# Shaping a nanobody against PqqD

The surface considered here belongs to PqqD, an alphaproteobacterial peptide chaperone of pyrroloquinoline quinone biosynthesis. It is formed by helices and their adjoining loops, and it mixes acidic side chains with nonpolar ones. The binder was a nanobody of 118 residues, with three binding loops, CDR1 to CDR3. Nothing was measured: all structures and effects on binding were predicted by a model.

Target sequence: MTDSAVPRFATGMKFRFDTVRERWVVLGPERLFLPDETAVEVLKLVDGQRSLDDIADALAARFDAPRETIAVDVAAMLRDLAEKGAIRL

Starting nanobody: QVQLQESGGGLVQPGGSLRLSCIASGRTDVLFAMGWFRQVPGKERTFVSGIRWRGGSTYYVNSVKGRFTISRDRAKNTVYLQMNSLKPEDTAVYYCAAKLILKGELYWGQGTQVTVSS

Predicted complex (target, then binder):
Amino acid sequence: MTDSAVPRFATGMKFRFDTVRERWVVLGPERLFLPDETAVEVLKLVDGQRSLDDIADALAARFDAPRETIAVDVAAMLRDLAEKGAIRL
Amino acid sequence: QVQLQESGGGLVQPGGSLRLSCIASGRTDVLFAMGWFRQVPGKERTFVSGIRWRGGSTYYVNSVKGRFTISRDRAKNTVYLQMNSLKPEDTAVYYCAAKLILKGELYWGQGTQVTVSS
């Protein structure tokens, strides 16, 4: 996976706040994903325009955390979500 | 990987106080939150208190509000739980927990026993 990849939600998947559960969810036709709190911060930046590099920069700044560590973790998380069908890379 | 080491447990009379400490080591550069859970024999661990590592926002289960105070020292990678006005129902093994940025699992310490008895 390259830092230039531009992630997007897979066809039919919607990322939205669920007022009944009081949490962000990724909702598809036959599936529901319940991302944890820090995963939600990554997903808020998935817009089909930001590259993995752009996302890592924003999160490293937001969490005041090492850029390289954040970049590795973002890539790993998005790869896992892509394997599960929520994200396309 | 993060490793957690608790201290400060012990035996105390009702109405007494204890202060728990938990030192984190390893990948502490990506700490998101730390906190405390407790477990009574035969029951599952339950949340007691937590603190966001950077912003310092604190969270408490209702039964401890006003009696317990969580704090952290980011320079020492340490979280504290000041437990005042202790009651027999607070008797439990207290576990330190940590959440890392972008990791779904919690990391746990070995636990420290708190016993409140007359």

Residues are numbered sequentially along each chain, not by an antibody scheme. Every edit was made to the nanobody and compared with the reference, meaning the best design up to that round. The starting design, the first reference, could not be placed on the target with confidence, so its residues had no dependable contacts.

## CDR2 and its neighbouring loops

Round 1 tried R52Y, exchanging a positively charged CDR2 arginine for an aromatic residue. The variant's predicted affinity decreased relative to the reference. Its placement was also uncertain, so no contact could explain the loss.

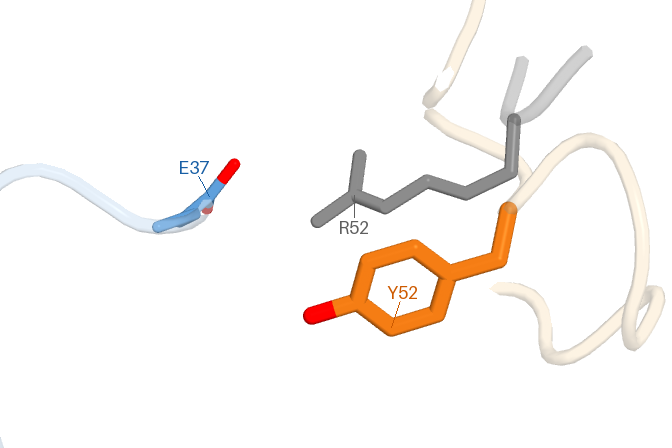
R52Y near target E37, with the old side chain in gray, the new one in orange and the target's residues in blue. Here and below, any dashes link polar atoms that lie close in one sampled model; the text follows the consensus of the predictions, so the two can differ.

Round 2 trimmed another CDR2 arginine to a methyl group with R54A. With the reference as the baseline, this left computed affinity about level, and the edit was not kept. The pose remained unsettled, but the long side chain appeared dispensable in this background.

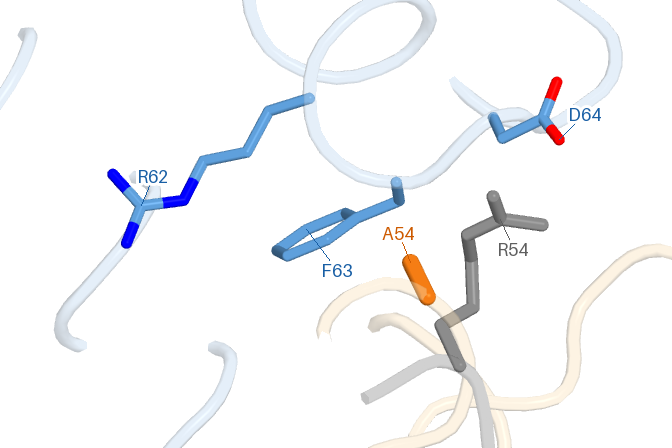
R54A beside target R62, F63 and D64.

Round 3 combined R54S/K99R, placing a small hydroxyl in CDR2 and a bulkier positive group in CDR3. The pair reduced predicted binding. No reliable pose emerged, and the cost could not be assigned to either edit.

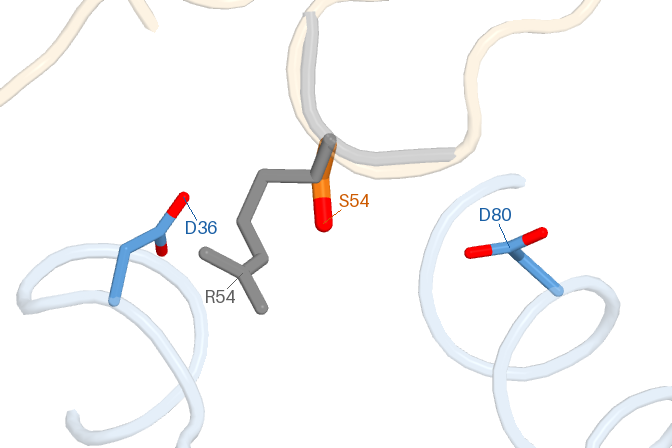
R54S with target D36 and D80, the old binder superimposed on the new pose.

Round 4 enlarged a compact CDR1 valine with V30Y. Computationally, this binder bound unfavorably compared with the reference. The ring may have been hard to accommodate, though there were no trustworthy contacts to show it.

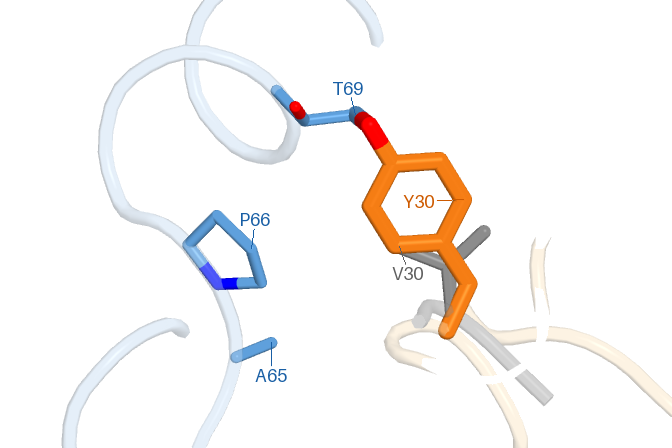
V30Y near target A65, P66 and T69.

Round 5 reversed a CDR2 charge with R54E. Predicted affinity decreased, and the binder still lacked a clear placement. Since alanine had been tolerated here, adding a negative charge against an acidic surface was a likelier cause than losing the arginine.

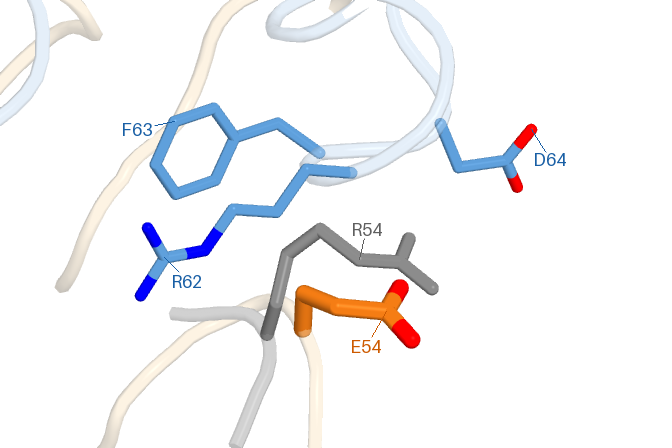
R54E beside target R62, F63 and D64.

Round 6 applied D29N/R52S, removing a negative charge from CDR1 and a positive one from CDR2. Together they lowered modelled affinity below the baseline. With the pose unresolved, neither could be singled out.

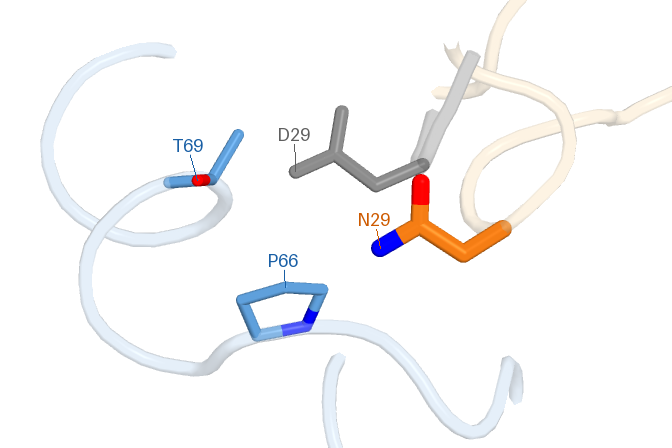
D29N near target P66 and T69.

## The middle of CDR3

Round 7 shortened a CDR3 isoleucine by one carbon with I101V. This conservative edit reduced predicted binding. A smaller nonpolar surface may have been responsible, but the model offered no firm pose to support that reading.

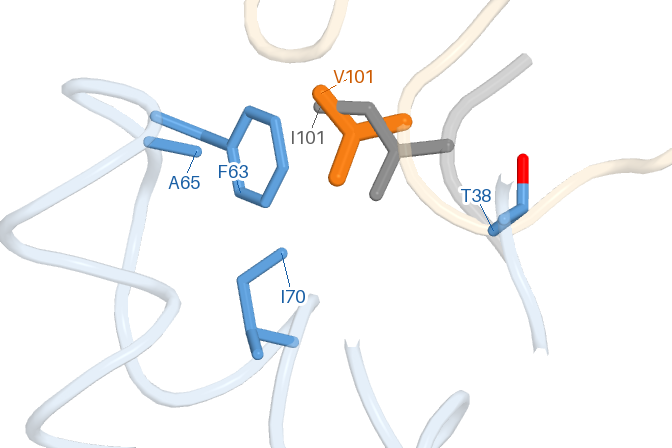
I101V among target T38, F63, A65 and I70.

Round 8 replaced adjacent aliphatic residues with rings through L100W/I101H. In the calculation, this binder bound less favorably than the reference. Its position on the target was doubtful, leaving the effects of added bulk and added polarity unexplained.

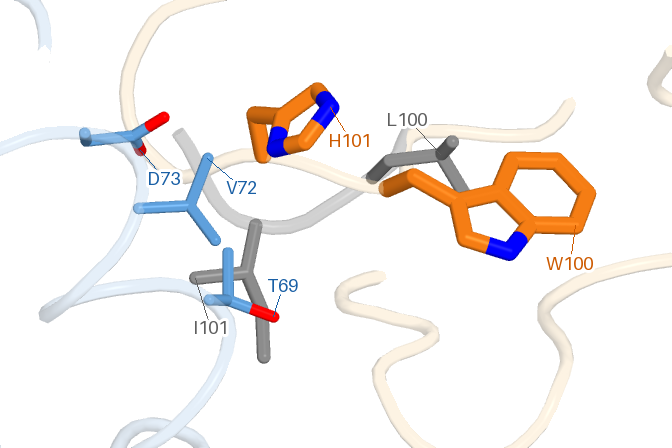
L100W/I101H with target T69, V72 and D73, the old binder superimposed on the new pose.

Round 9 paired R52Y with L102T, which put a smaller, polar, branched residue in CDR3. Predicted affinity decreased, again without a dependable pose. R52Y had already been unfavorable alone, so the round said little about threonine.

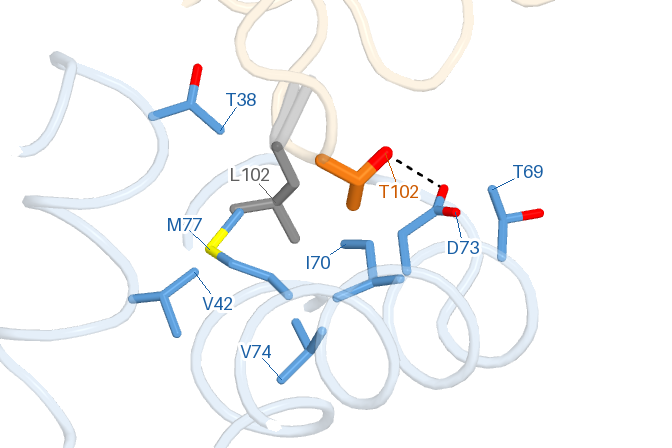
L102T among target T38, V42, I70, D73, V74 and M77.

Round 10 gave the same leucine's position a long, charged side chain with L102R. This lowered computed affinity from the baseline. No convincing placement appeared, and an extra positive charge evidently did not suffice to suit this acidic surface.

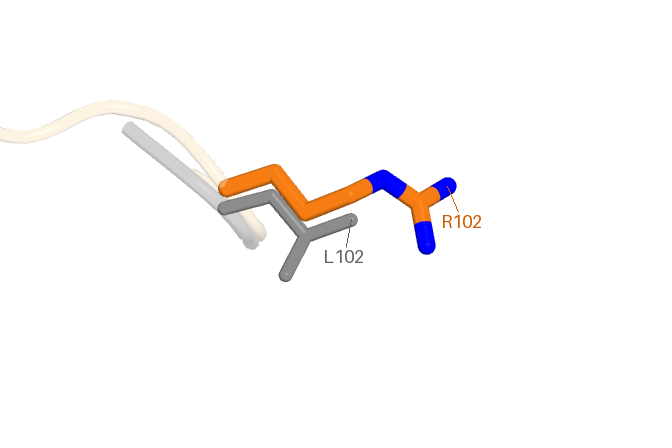
L102R, with the old binder superimposed on the new pose and no target residue close enough to draw.

Round 11 cut that leucine back to a methyl group with L102A. The edit boosted predicted binding and was carried into a new reference. The nanobody now had a confident pose, with its A102 resting against the target's helical residues D73 and V74. The likely explanation was fit: alanine could let CDR3 settle close to the helix, whereas leucine or arginine would hold it away.

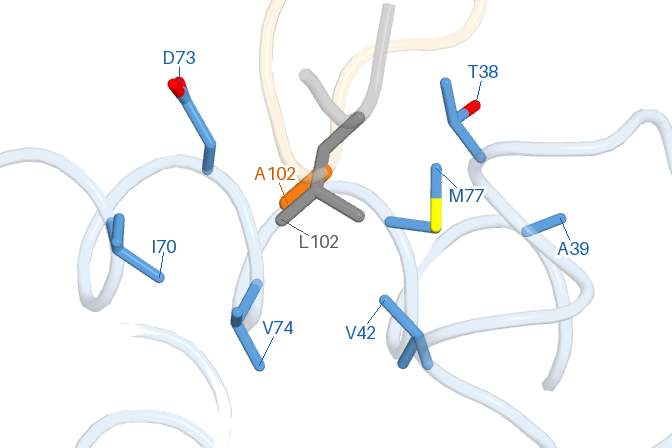
L102A among target T38, V42, I70, D73, V74 and M77.

Round 12 tested K103N. The CDR3 lysine had lain against target D73 and made a backbone hydrogen bond to target T38. Computationally, the variant bound far less favorably than the reference, and the pose became unreliable. Asparagine retains the same backbone groups, so the loss more likely came from giving up the lysine's reach or its positive charge beside the aspartate.

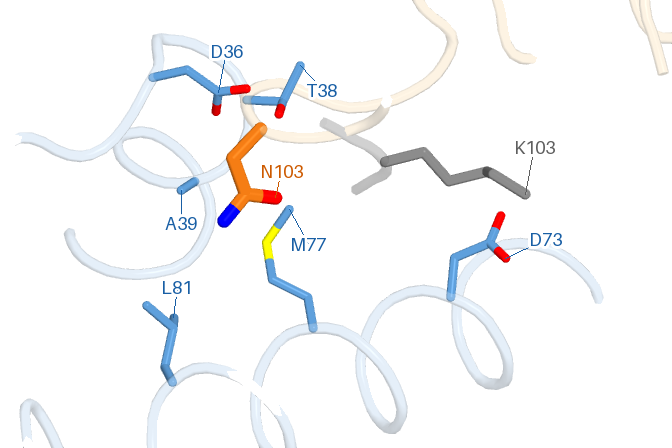
K103N near target D36, T38, D73 and M77, with the variant overlaid on the earlier pose.

Round 13 introduced I101P, where the isoleucine had packed against target F63 and I70. Predicted affinity decreased sharply, and the binder could no longer be placed with confidence. Proline offers less nonpolar reach and also constrains the backbone. Taken with the earlier valine result, this suggested that the hydrophobic patch needed the full isoleucine side chain.

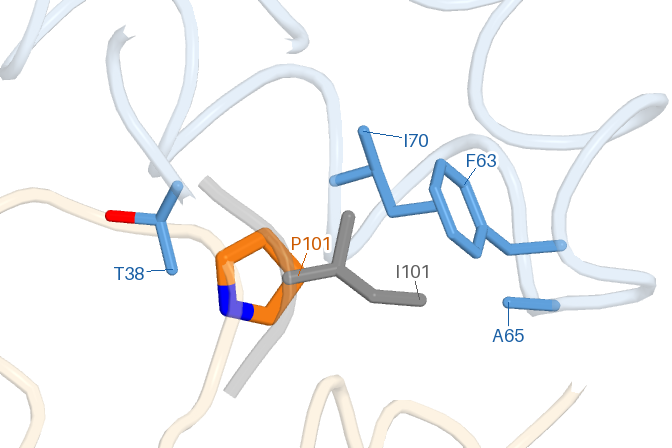
I101P near target T38, F63, A65 and I70, with the variant overlaid on the earlier pose.

## The rim of the interface

Round 14 returned to R52Y, now in a reference whose arginine only grazed target E37 and E41. The edit lowered modelled affinity from this baseline too. The tyrosine lay against E37 and formed a hydrogen bond to it, yet those contacts did not compensate. A positive charge near two glutamates was probably worth more, even without close contact, and every variant lacking R52 had fared worse.

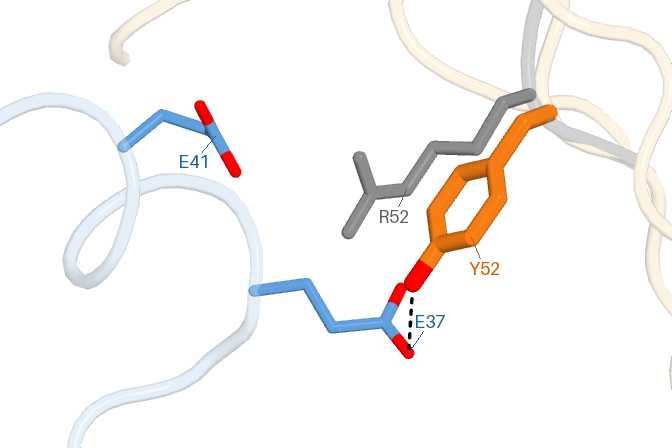
R52Y beside target E37 and E41.

Round 15 tried K99R alone. This CDR3 lysine had formed salt bridges with target D36 and E37 while packing against E37 and T38. The edit greatly reduced predicted binding, and no dependable pose remained. Because charge was conserved, shape was the likely difficulty: arginine's broad, flat end may not fit where lysine's compact amino group did. The earlier loss with R54S/K99R was consistent with this.

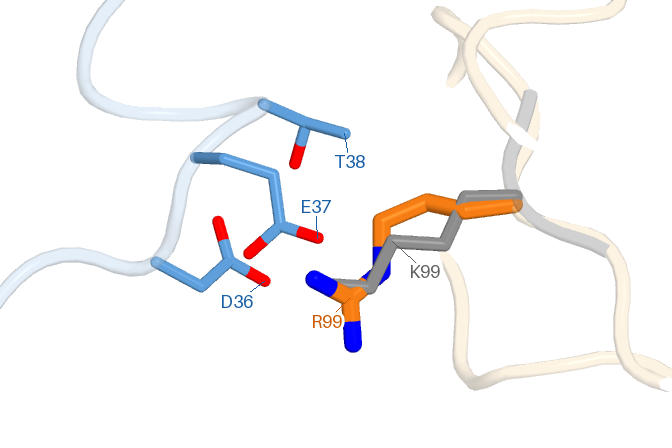
K99R near target D36, E37 and T38, with the variant overlaid on the earlier pose.

Round 16 combined R54A/G104S. In CDR2, R54 had hydrogen-bonded to the backbone of target R62, packed against target F63 and formed a salt bridge with target D64. In CDR3, G104 had only brushed target D36, T38 and M77. Computationally, the double variant bound favorably compared with the reference and replaced it.

The binder's A54 kept the contact with F63 but lost both polar interactions, while its S104 gained a hydrogen bond to D36. That bond was a plausible source of the gain, since R54A alone had been neutral. However, that test had used a different background, and G104S was never tried alone, so the credit belonged to the pair.

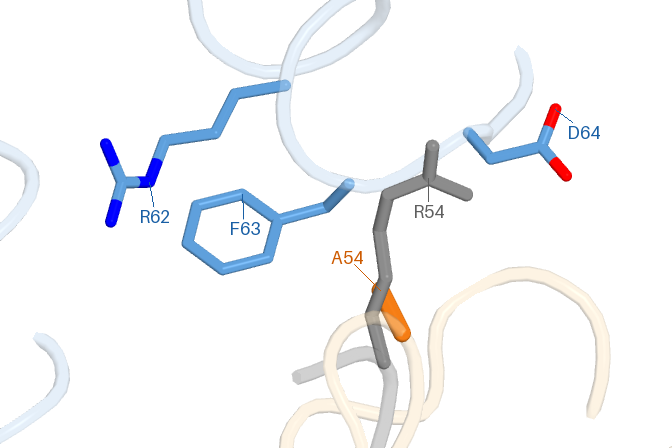
R54A beside target R62, F63 and D64.

Round 17 made two positions bulkier with D29L/L100F. D29 in CDR1 had rested on target P66, and L100 in CDR3 had made only glancing contact with target T38. Predicted affinity decreased steeply, and the placement became uncertain. Either edit might have crowded the interface or disturbed its own loop, and the round could not distinguish them.

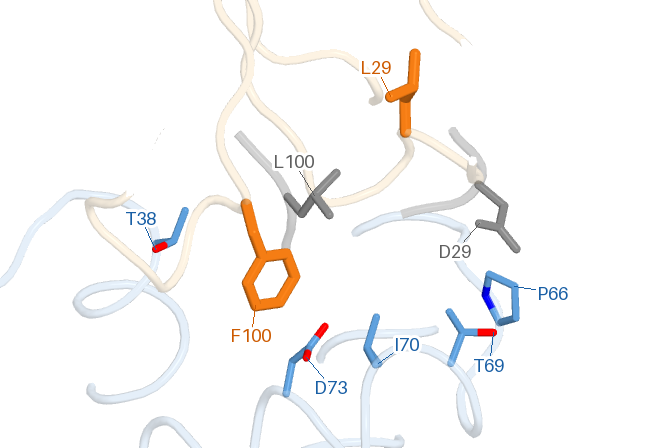
D29L/L100F near target T38, P66, T69, I70 and D73, with the variant overlaid on the earlier pose.

Round 18 tested D29F/A102E, changing the residue that lay on target P66 and the alanine that lay on target D73 and V74. The pair lowered computed affinity far below the baseline, leaving no reliable pose. Glutamate would bring both bulk and like charge up against D73, in keeping with an apparent preference for a small residue there. The phenylalanine could equally have contributed.

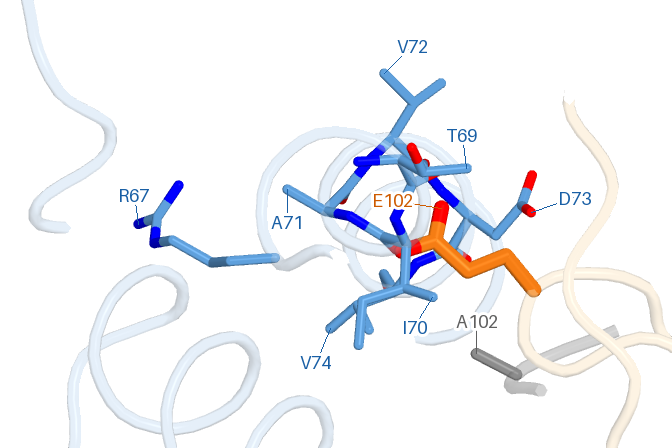
A102E near target I70, D73 and V74, with the variant overlaid on the earlier pose.

Round 19 introduced A33K at a CDR1 position that had no consistent contact with the target. The edit boosted predicted binding and was kept. The new lysine formed a salt bridge with target E37. It probably helped by reaching a carboxylate that alanine could not, adding an interaction without giving up an existing one.

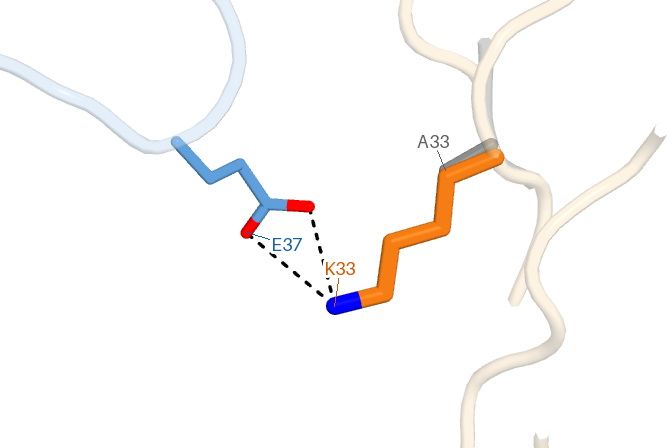
A33K beside target E37.

## The assembled interface

The best design overall carried A33K/R54A/L102A/G104S. Its predicted binding was far better than that of the starting nanobody, although the modelled interface was only moderately confident.

Final nanobody: QVQLQESGGGLVQPGGSLRLSCIASGRTDVLFKMGWFRQVPGKERTFVSGIRWAGGSTYYVNSVKGRFTISRDRAKNTVYLQMNSLKPEDTAVYYCAAKLIAKSELYWGQGTQVTVSS

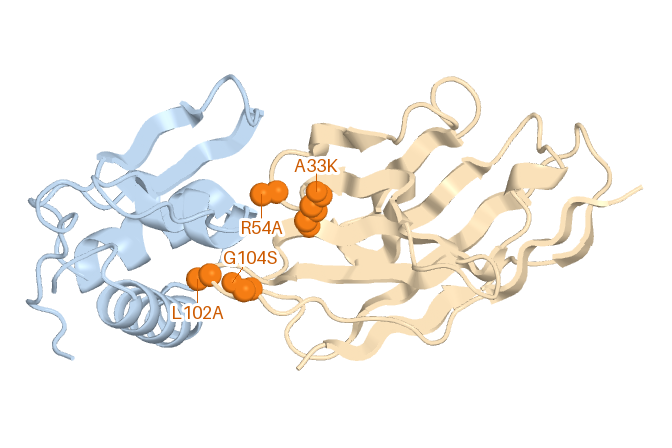
The final complex, with the target in pale blue, the binder in pale orange and the side chains that differ from the start as orange spheres.

The predictions favored positive and hydrogen-bonding side chains around the target's acidic cluster of D36, E37 and E41. In the final model, the binder's K33 paired with E37, R52 with E37 and E41, and K99 with D36, which also accepted a hydrogen bond from S104. The binder's K103 lay against target D73 and made a backbone hydrogen bond to target T38. Two arginines that were never edited added salt bridges, R27 to target D73 and framework R74 to target D64.

Beside these charges, the predictions favored closely fitted nonpolar residues: isoleucine at binder position 101 against target F63 and I70, and alanine at 102 against target D73 and V74. The binder's V30 covered target T69 and I70, while its F32 spanned target E37, T38, E41 and F63. At binder position 54, alanine was enough to touch F63.

The modelled results argued against large side chains at binder position 102, shortening I101, enlarging V30, placing an acid at 54, and removing the positive residues at 52 or 103. Even arginine in place of K99 was strongly disfavored. Bulky replacements at 29 and 100 also fared poorly, though only in combination with other edits. Overall, the predictions favored a compact CDR3 lying close to the target's helices, surrounded by positive groups of the right length and shape to meet its carboxylates.